# Side-chain recognition between a minibinder and a YdhG-like domain

The target is a YdhG-like domain-containing protein from Fulvivirgaceae.

Target sequence: MKTGIKTADEYLDGLPEDVQVTLEKLRRSIRAAAPKAEEIIRYGIVVFRQGDWLVGFGAFKNHCGFYVMSNSVLKRFEKEVAGYEKATGTIRFPLDKALPAALVKSIVKARMEENEAARVLKEAKASAKKRTAKTSARKKGAKAQK

Starting minibinder sequence: MRRERRERVRELLEELRRAGVEMSEEEAEVFYEFIRSPPYSGFDFSEVGGLLLYLEAQGLSFEEEFERFRRRRA

Predicted structure:
């Protein structure tokens, strides 16, 4: 693998032909589910971002990795991915056999949903923290008046 | 095991460099233990980029997590 790879096209062009075909199928499925996602190289692998990190993939000596980055999403698809070797947030699959396109699209959409839910929750927590700070300030003011 | 470990650490150092992380061989020896420790022990040595991406997606700093691990070993 060459150092200084800057694009997904460069990454894929450096792979054996059968691996390139396998990962092009994965790439197409991700793009179909997330057509607005930015496709970049990060940490030497192909990564997709739409506001926040979405999914990624890479090829290694003996397998490909599909980086879902979420154990809860993998749990949601537990039956569909039972036949694959897994790591934390990760599905491993053969160099010469693509993941099913429908499965990939479903996982990517679930990740998009999960990222949106996390954003909403983060905003709700920030609002609650503001209310708690206001309540504490009001209590201190009341004590001072007494 | 000793010769195999040294070869694996050198492979890990190359994967770290591919992921954009420069380490000394001494630091890579410690990182080898880090990536084999819970909760990271499921990652393959070749998947350093995947590990770093996972940490970032969780809102974690690789540098802080690795330094915390180093302090516990000291």
């Amino acid at each position: 693998m060459k150092t200084g790879i800057k694009t997904a096209d460069e990454y894929l062009d450096g792979l054996p032909e059968d691996v390139q075909v396998t990962l092009e199928k994965l790439r197409r499925s991700i793009r179909a589910a997330a057509p607005k996602a930015e496709e970049i190289i990060r940490y030497g692998i192909v990564v997709f971002r739409q506001g926040d990190w979405l999914v990624g993939f890479g090829a290694f000596k003996n397998h490909c990795g599909f980086y879902v980055m979420s154990n809860s999403v993998l749990k949601r698809f537990e039956k569909e991915v039972a036949g694959y070797e897994k790591a934390t947030g990760t599905i491993r699959f053969p160099l010469d056999k693509a993941l099913p396109a429908a499965l990939v699209k479903s996982i990517v959409k679930a990740r998009m949903e999960e990222n949106e839910a996390a954003r909403v929750l983060k905003e709700a927590k920030a609002s609650a923290k503001k209310r708690t700070a206001k309540t504490s300030a009001r209590k201190k003011g009341a004590k001072a008046q007494k | 095991m000793r010769r195999e470990r040294r070869e694996r650490v050198r492979e890990l150092l190359e994967e770290l460099r591919r992921a954009g992380v420069e380490m000394s061989e001494e630091e890579a020896e410690v990182f080898y233990e880090f990536i084999r420790s819970p909760p990271y022990s499921g990652f393959d040595f070749s998947e350093v980029g995947g590990l770093l991406l996972y940490l970032e997606a969780q809102g974690l700093s690789f540098e802080e997590e690795f330094e915390r691990f180093r302090r516990r070993r000291a």

All structures and effects on binding described here are computed predictions, not measurements.

## The binder's loop and third helix

Round 1 makes the replacements F43D and E47A in the binder's loop and Y54T in helix 3, and the variant ranks lower than the starting design. Asp43 loses the packing that Phe43 has on target Thr88, while Ala47 gives up a hydrogen bond to target His63 and a salt bridge with Arg92. Thr54 still meets target Met69 and Thr88. The loop losses are a plausible cause, though no replacement can be singled out.

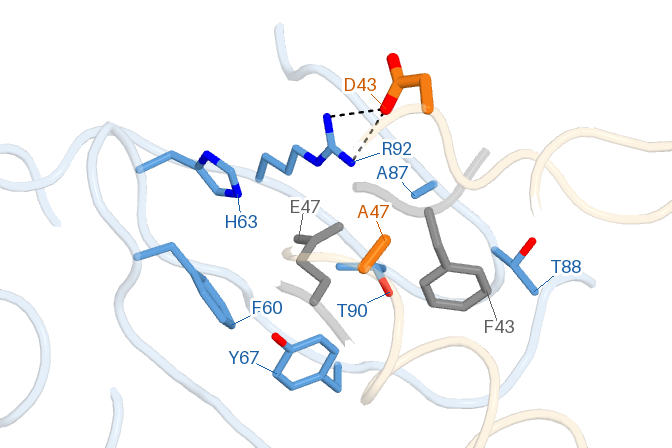
E47A and F43D near target His63, Thr88 and Arg92, with old side chains gray, new ones orange and target residues blue. Each close-up shows one of several predicted models, with close polar atoms joined by dashes; a bond that most other predictions lack is treated as absent in the text.

Round 2 tries Y54E alone, which underperforms in silico. Glutamate still lies against target Met69 and Thr88, but nearby hydrogen bonds disappear, from binder Glu56 to target Trp53 and from binder Gln58 to the Met69 backbone. A carboxylate probably suits the nonpolar methionine less well than a ring does.

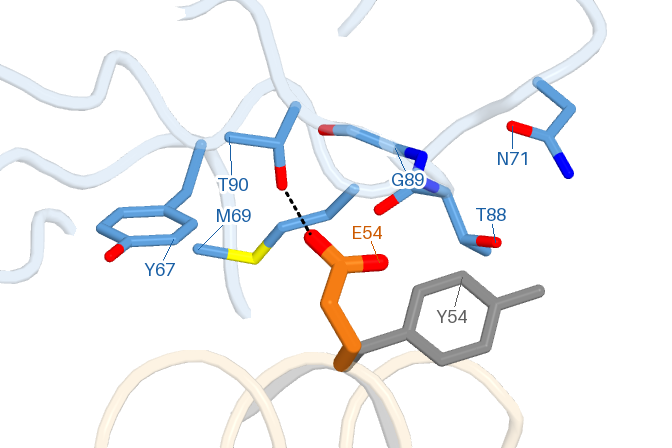
Y54E with target Met69, Asn71 and Thr88.

In round 3, E56R in helix 3 is computed to be unfavorable. Binder Glu56 forms a salt bridge with target Arg42 and hydrogen bonds to target Tyr43 and Trp53. Arginine still rests on both rings, but loses these polar links and puts a positive charge beside Arg42, which suggests that this site prefers an acid.

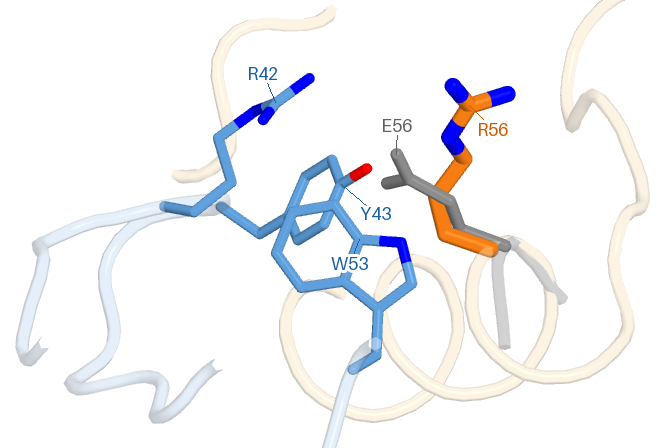
E56R with target Arg42, Tyr43 and Trp53.

Round 4 places E47W in the loop and ranks worse. The indole spreads over target Phe60, Gly65, Tyr67 and Thr90, at the cost of glutamate's bonds to target His63 and Arg92. Broader packing apparently does not repay the loss of those polar partners.

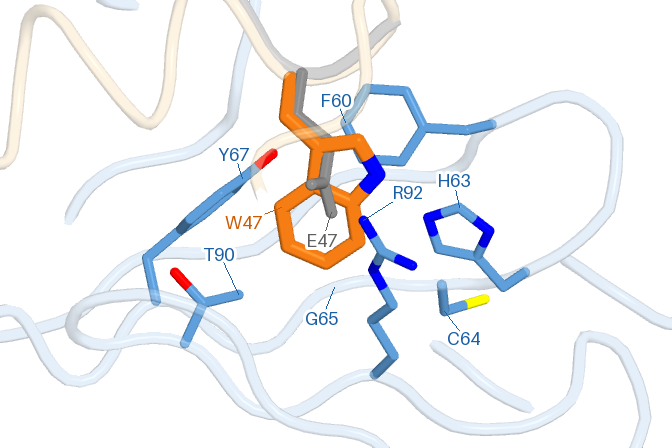
E47W with target Phe60, His63, Tyr67 and Arg92.

## The target surface from Tyr43 to Met69

Round 5 combines L52M, L53I, E56K and A57K in helix 3, a set predicted to be severely damaging. The variant cannot be placed reliably on the target, so its contacts are unknown. The original residues cover target Tyr43, Val47, Trp53 and Met69 and pair with Arg42. Lysines may be poor partners for a largely nonpolar patch with a positive edge.

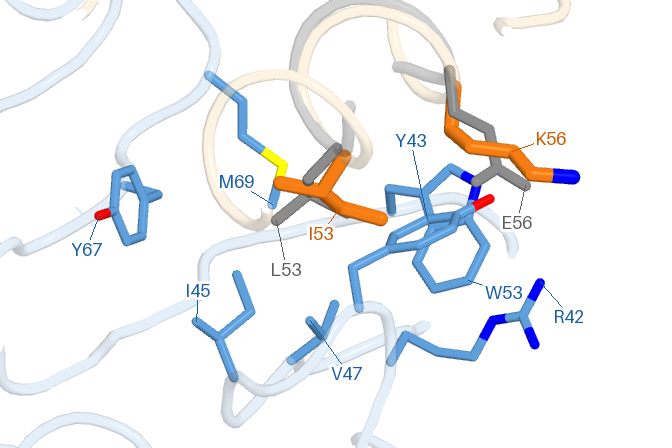
L53I and E56K with target Arg42, Val47, Trp53 and Met69.

Round 6 joins R18Q and A19F in helix 1 to L53K and Y54K, and ranks far lower. No dependable binding mode emerges. In the running best, Arg18 only grazes the target, Ala19 touches target Tyr43, and Leu53 and Tyr54 both rest on target Met69. Burying charge there could be costly, although the helix 1 replacements may also contribute.

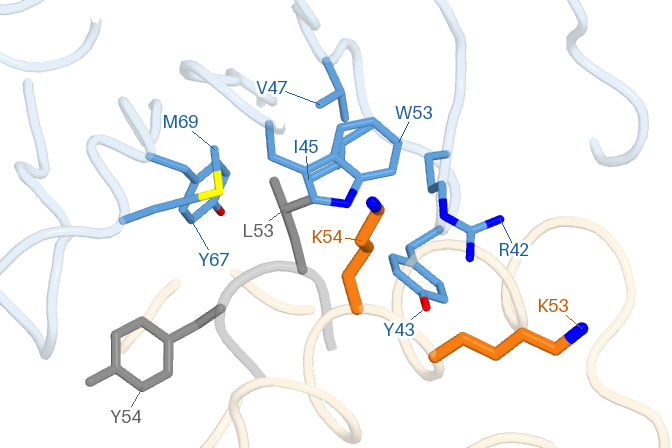
Y54K and L53K, laid onto the earlier design's pose, with target Val47, Trp53 and Met69.

With A19R, L52Q and A57D, round 7 also underperforms by a wide margin in silico, and the arrangement of the complex is uncertain. Binder Ala19 and Leu52 originally lie against target Tyr43, and Ala57 against target Met69. Each becomes polar or charged, so disrupted hydrophobic packing is a reasonable explanation for the set.

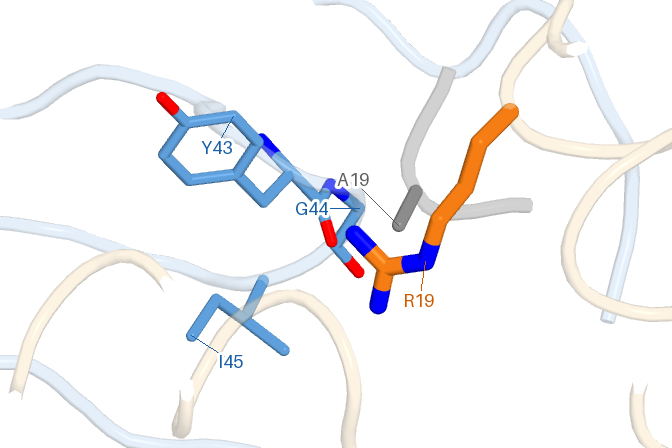
A19R, laid onto the earlier design's pose, with target Tyr43, Gly44 and Ile45.

Round 8 brings A19D, L52F and E56D, and the result ranks lower. Phe52 preserves packing on target Tyr43, whereas Asp19 loses it. Asp56 keeps the salt bridge with target Arg42 and the hydrogen bond to target Tyr43, but no longer hydrogen bonds to Trp53. The shorter acid may lack the reach, though its effect is not isolated.

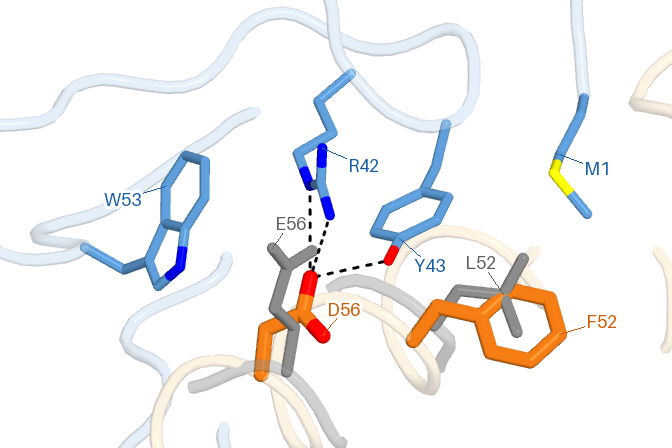
E56D and L52F with target Arg42, Tyr43 and Trp53.

## The target's Thr88 and Arg42 sites

Round 9 makes F43Y in the binder's loop, which is predicted to be tolerated, with essentially no change in rank. Tyrosine retains packing on target Thr88, reaches Ala87 and hydrogen bonds to the Thr88 backbone. Binder Ser41 also gains bonds to Thr88. The added contacts do not explain the level result, and the starting design remains the running best.

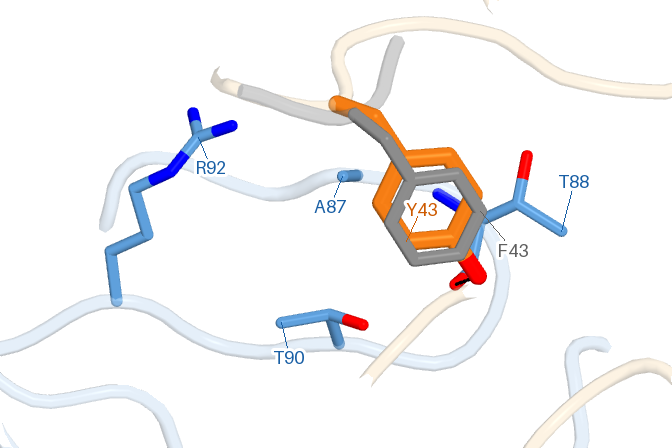
F43Y with target Ala87, Thr88 and Arg92.

Round 10 tries F43L, which outperforms the start in silico and becomes the running best. Leucine packs against target Thr88 as phenylalanine does, but its neighbors adjust. Binder Ser41 hydrogen bonds to Thr88 and Asp44 forms a salt bridge with target Arg92, while binder Glu47 and Glu56 lose some packing. The smaller nonpolar side chain may let the loop settle more favorably. The Ser41 bonds alone are unlikely to account for the gain, since F43Y produces them too.

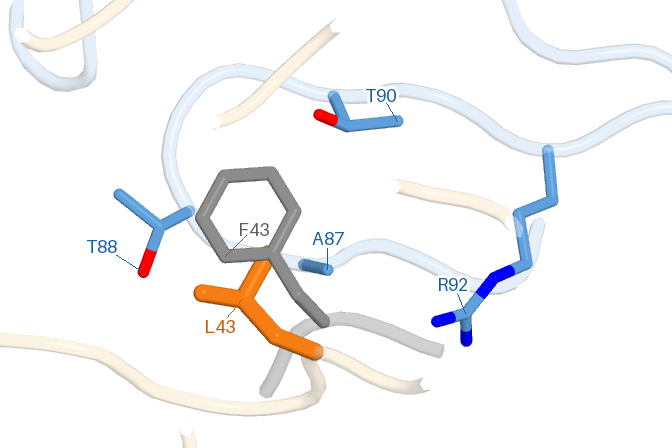
F43L with target Ala87, Thr88 and Arg92.

In round 11, E56W on the Leu43 design is predicted to be highly damaging, leaving no trustworthy model of the complex. Tryptophan cannot reproduce glutamate's salt bridge with target Arg42 or accept its hydrogen bonds from target Tyr43 and Trp53. The rigid, bulky ring may also crowd the site.

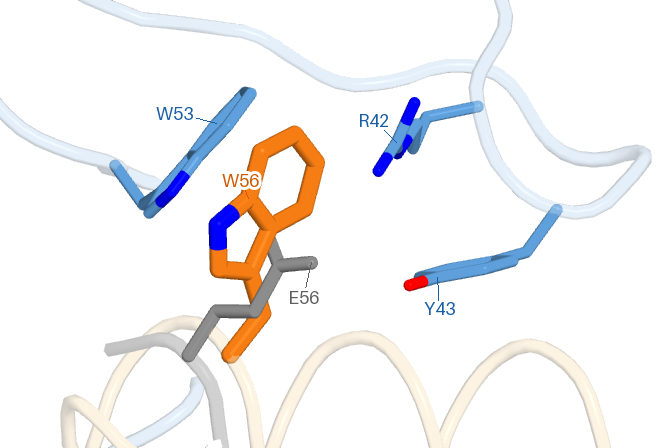
E56W with target Arg42, Tyr43 and Trp53.

Round 12 couples the loop replacements Y40H, S41W and G42K with E56Q, and ranks far worse. His40 makes no lasting contact, Trp41 loses serine's bonds to target Thr88, and Lys42 loses glycine's backbone hydrogen bond to target Arg92. Gln56 offers target Arg42 a hydrogen bond in place of a salt bridge and lets go of target Tyr43. Loop and helix both lose contacts, so either could drive the decline.

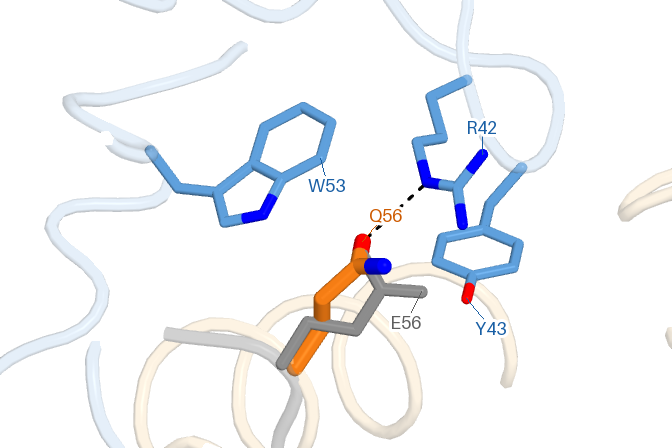
E56Q with target Arg42, Tyr43 and Trp53.

Round 13 tests L43E, which is computed to be unfavorable. Glutamate exchanges packing on target Thr88 for a hydrogen bond. Binder Glu47 regains some packing, but binder Asp44 loses its salt bridge with target Arg92 and Ser46 its hydrogen bond to target His63. Taken with the earlier variants, this suggests that position 43 does better with an uncharged packing group.

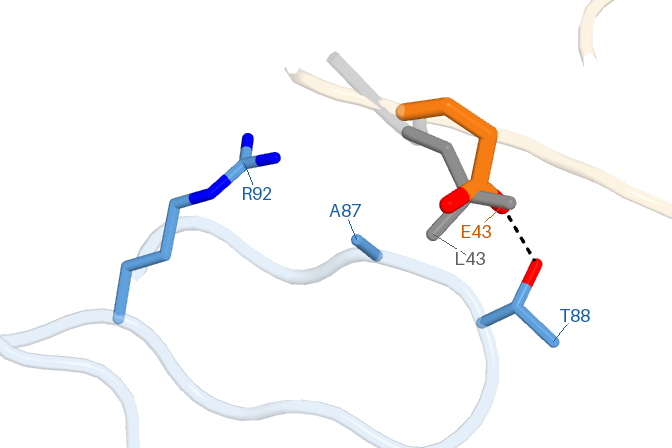
L43E with target Ala87, Thr88 and Arg92.

## The target's His63, Arg92 and Met69 sites

Round 14 introduces E15W and R18T in helix 1 along with E47V and A57S, and the variant ranks far lower. Its position on the target is unresolved. In the running best, Glu15 is peripheral, Arg18 lies against the like-charged target Lys2, and Ala57 touches target Met69. Valine cannot supply the bonds from Glu47 to target His63 and Arg92, a likely liability but only one of the possible causes.

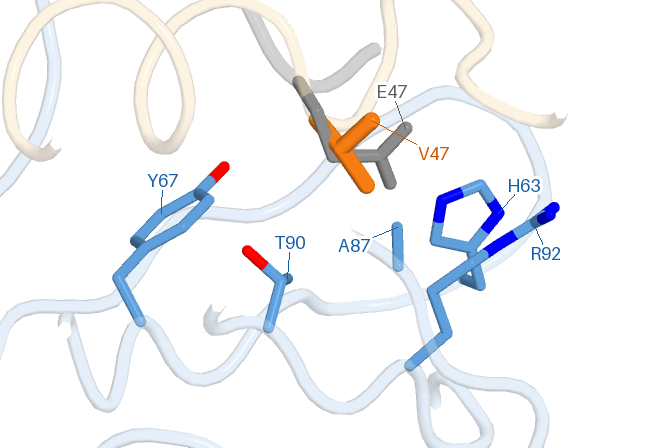
E47V with target His63, Tyr67 and Arg92.

Round 15 combines D44L, S46E and L53M, which together are predicted to be advantageous and pass into the running best. Leu44 packs against target Arg92 where aspartate forms a salt bridge, illustrating that arginine offers a packing surface as well as a charge. Glu46 rests on target Phe60 and His63 without serine's hydrogen bond. Flexible, nonpolar Met53 keeps leucine's contacts with target Arg42, Tyr43, Val47, Trp53 and Met69, though not Ile45, and binder Tyr54 extends its packing to target Ser70 and Asn71. The gain cannot be assigned to any one replacement.

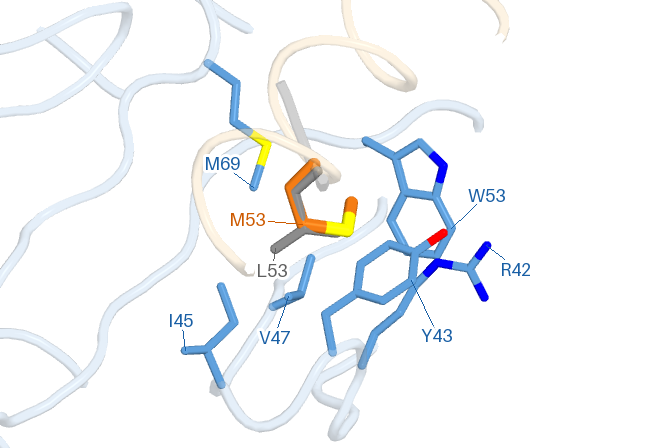
L53M with target Tyr43, Ile45, Val47, Trp53 and Met69.

In round 16, G42S, Y54W and Q58R underperform the new running best in silico. Ser42 keeps the backbone bond to target Arg92 and adds contact with Ala87. Trp54 stays on target Met69 and Thr88 but loses Ser70, Asn71 and Gly89. Arg58 preserves the hydrogen bond to the Met69 backbone while approaching target Arg111, so charge repulsion may contribute.

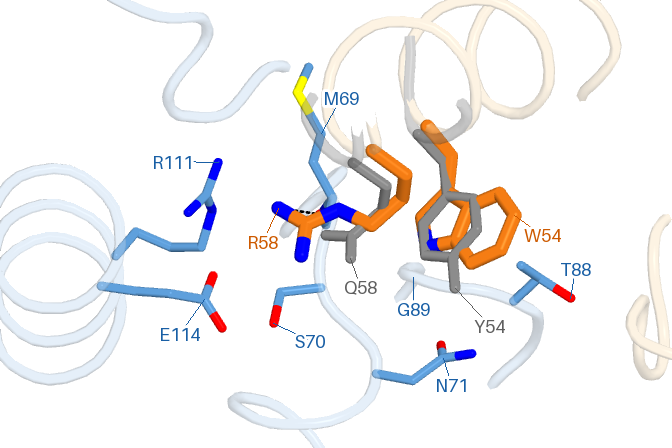
Y54W and Q58R with target Met69, Thr88 and Arg111.

Round 17 makes G42T, E47A and Q58K, a combination computed to be strongly unfavorable. No reliable bound structure is obtained. Alanine removes the carboxylate that engages target His63 and Arg92, lysine could bring positive charge near target Arg111, and branched threonine might strain the loop. These possibilities cannot be separated.

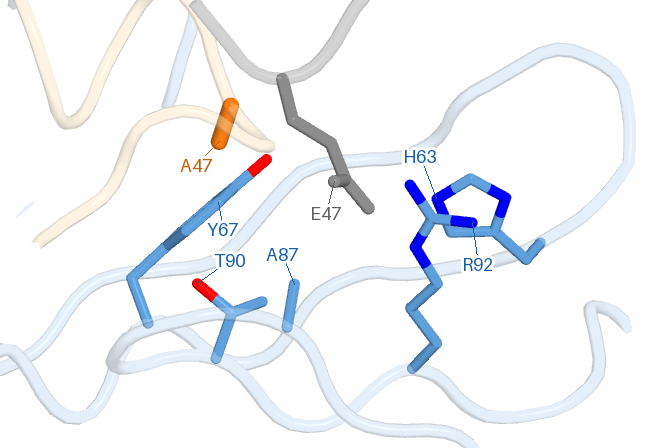
E47A with target His63, Tyr67 and Arg92.

Round 18 applies G42S, L43Y, Y54W and, in helix 4, F62W; the variant ranks higher and becomes the running best. Ser42 touches target Ala87, keeps the backbone bond to Arg92, and hydrogen bonds to both the side chain and backbone of Thr88. Binder Tyr43 and the Pro39 backbone also bond to Thr88, as binder Ser41 releases it. Trp54 again covers target Met69 and Thr88. Whereas Phe62 has no lasting contact, Trp62 can donate a hydrogen bond and forms one with target Tyr43, which binder Val21 now touches as well.

G42S and Y54W also appear in round 16, on the same parent. The difference therefore lies in adding L43Y and F62W, in keeping Gln58, or in some combination of these.

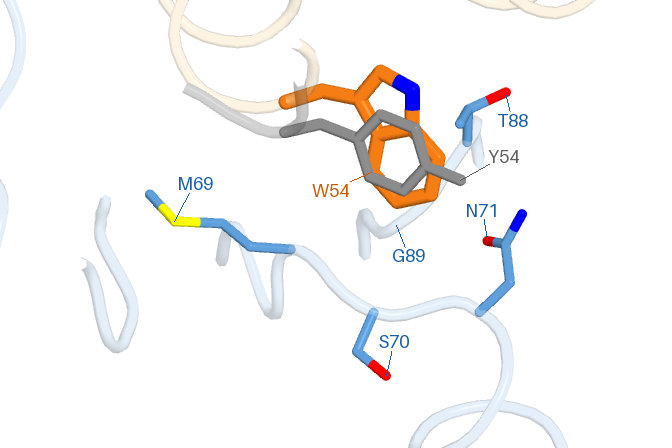
Y54W with target Met69, Ser70, Asn71 and Thr88.

Round 19 tries Y43F, E47L, M53P and A57P, and ranks far worse. The binder has no well-defined placement on the target. Phe43 lacks the hydroxyl that can bond to target Thr88, and Leu47 lacks the acid that pairs with target Arg92. The prolines may also distort helix 3 where it lies on target Met69.

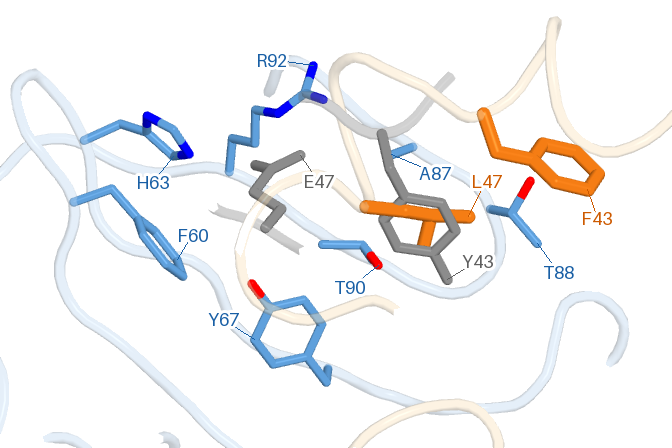
Y43F and E47L, laid onto the earlier design's pose, with target His63, Thr88 and Arg92.

## The interface as a whole

The best design overall comes from round 18. It carries G42S, F43Y (by way of leucine), D44L, S46E, L53M, Y54W and F62W, ranks far higher than the start, and has a confidently predicted interface.

Final sequence: MRRERRERVRELLEELRRAGVEMSEEEAEVFYEFIRSPPYSSYLFEEVGGLLMWLEAQGLSWEEEFERFRRRRA

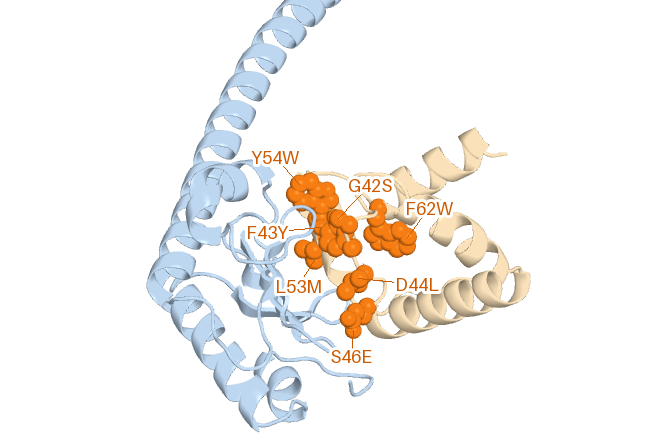
The final complex, with the target pale blue, the binder pale orange and side chains that differ from the start as orange spheres.

The predictions favor a binder that combines acidic anchors with nonpolar packing. Glutamate at position 47 engages target His63 and Arg92, and glutamate at 56 engages target Arg42, Tyr43 and Trp53. Every variant that replaces either ranks lower, including those with no other change.

On helix 3, the favored face has leucine at 52, methionine or leucine at 53, an aromatic ring at 54 and alanine at 57, covering the target from Tyr43 to Met69. Neutral Gln58 bonds to the Met69 backbone, while binder Ala19 and Trp62 help surround target Tyr43. In the loop, the predictions favor glycine or serine at 42, with its backbone bonded to target Arg92, and an uncharged leucine or aromatic residue at 43 against target Thr88. Binder Ser42, Leu44, Glu46, Met53, Trp54 and Trp62 are supported only as parts of combinations.

The clearest things to avoid are losing either anchoring glutamate and placing an acid at binder position 43 or 54. Combined replacements also argue, less directly, against charges or prolines on the nonpolar face of helix 3 and against a positive side chain at 58, near target Arg111.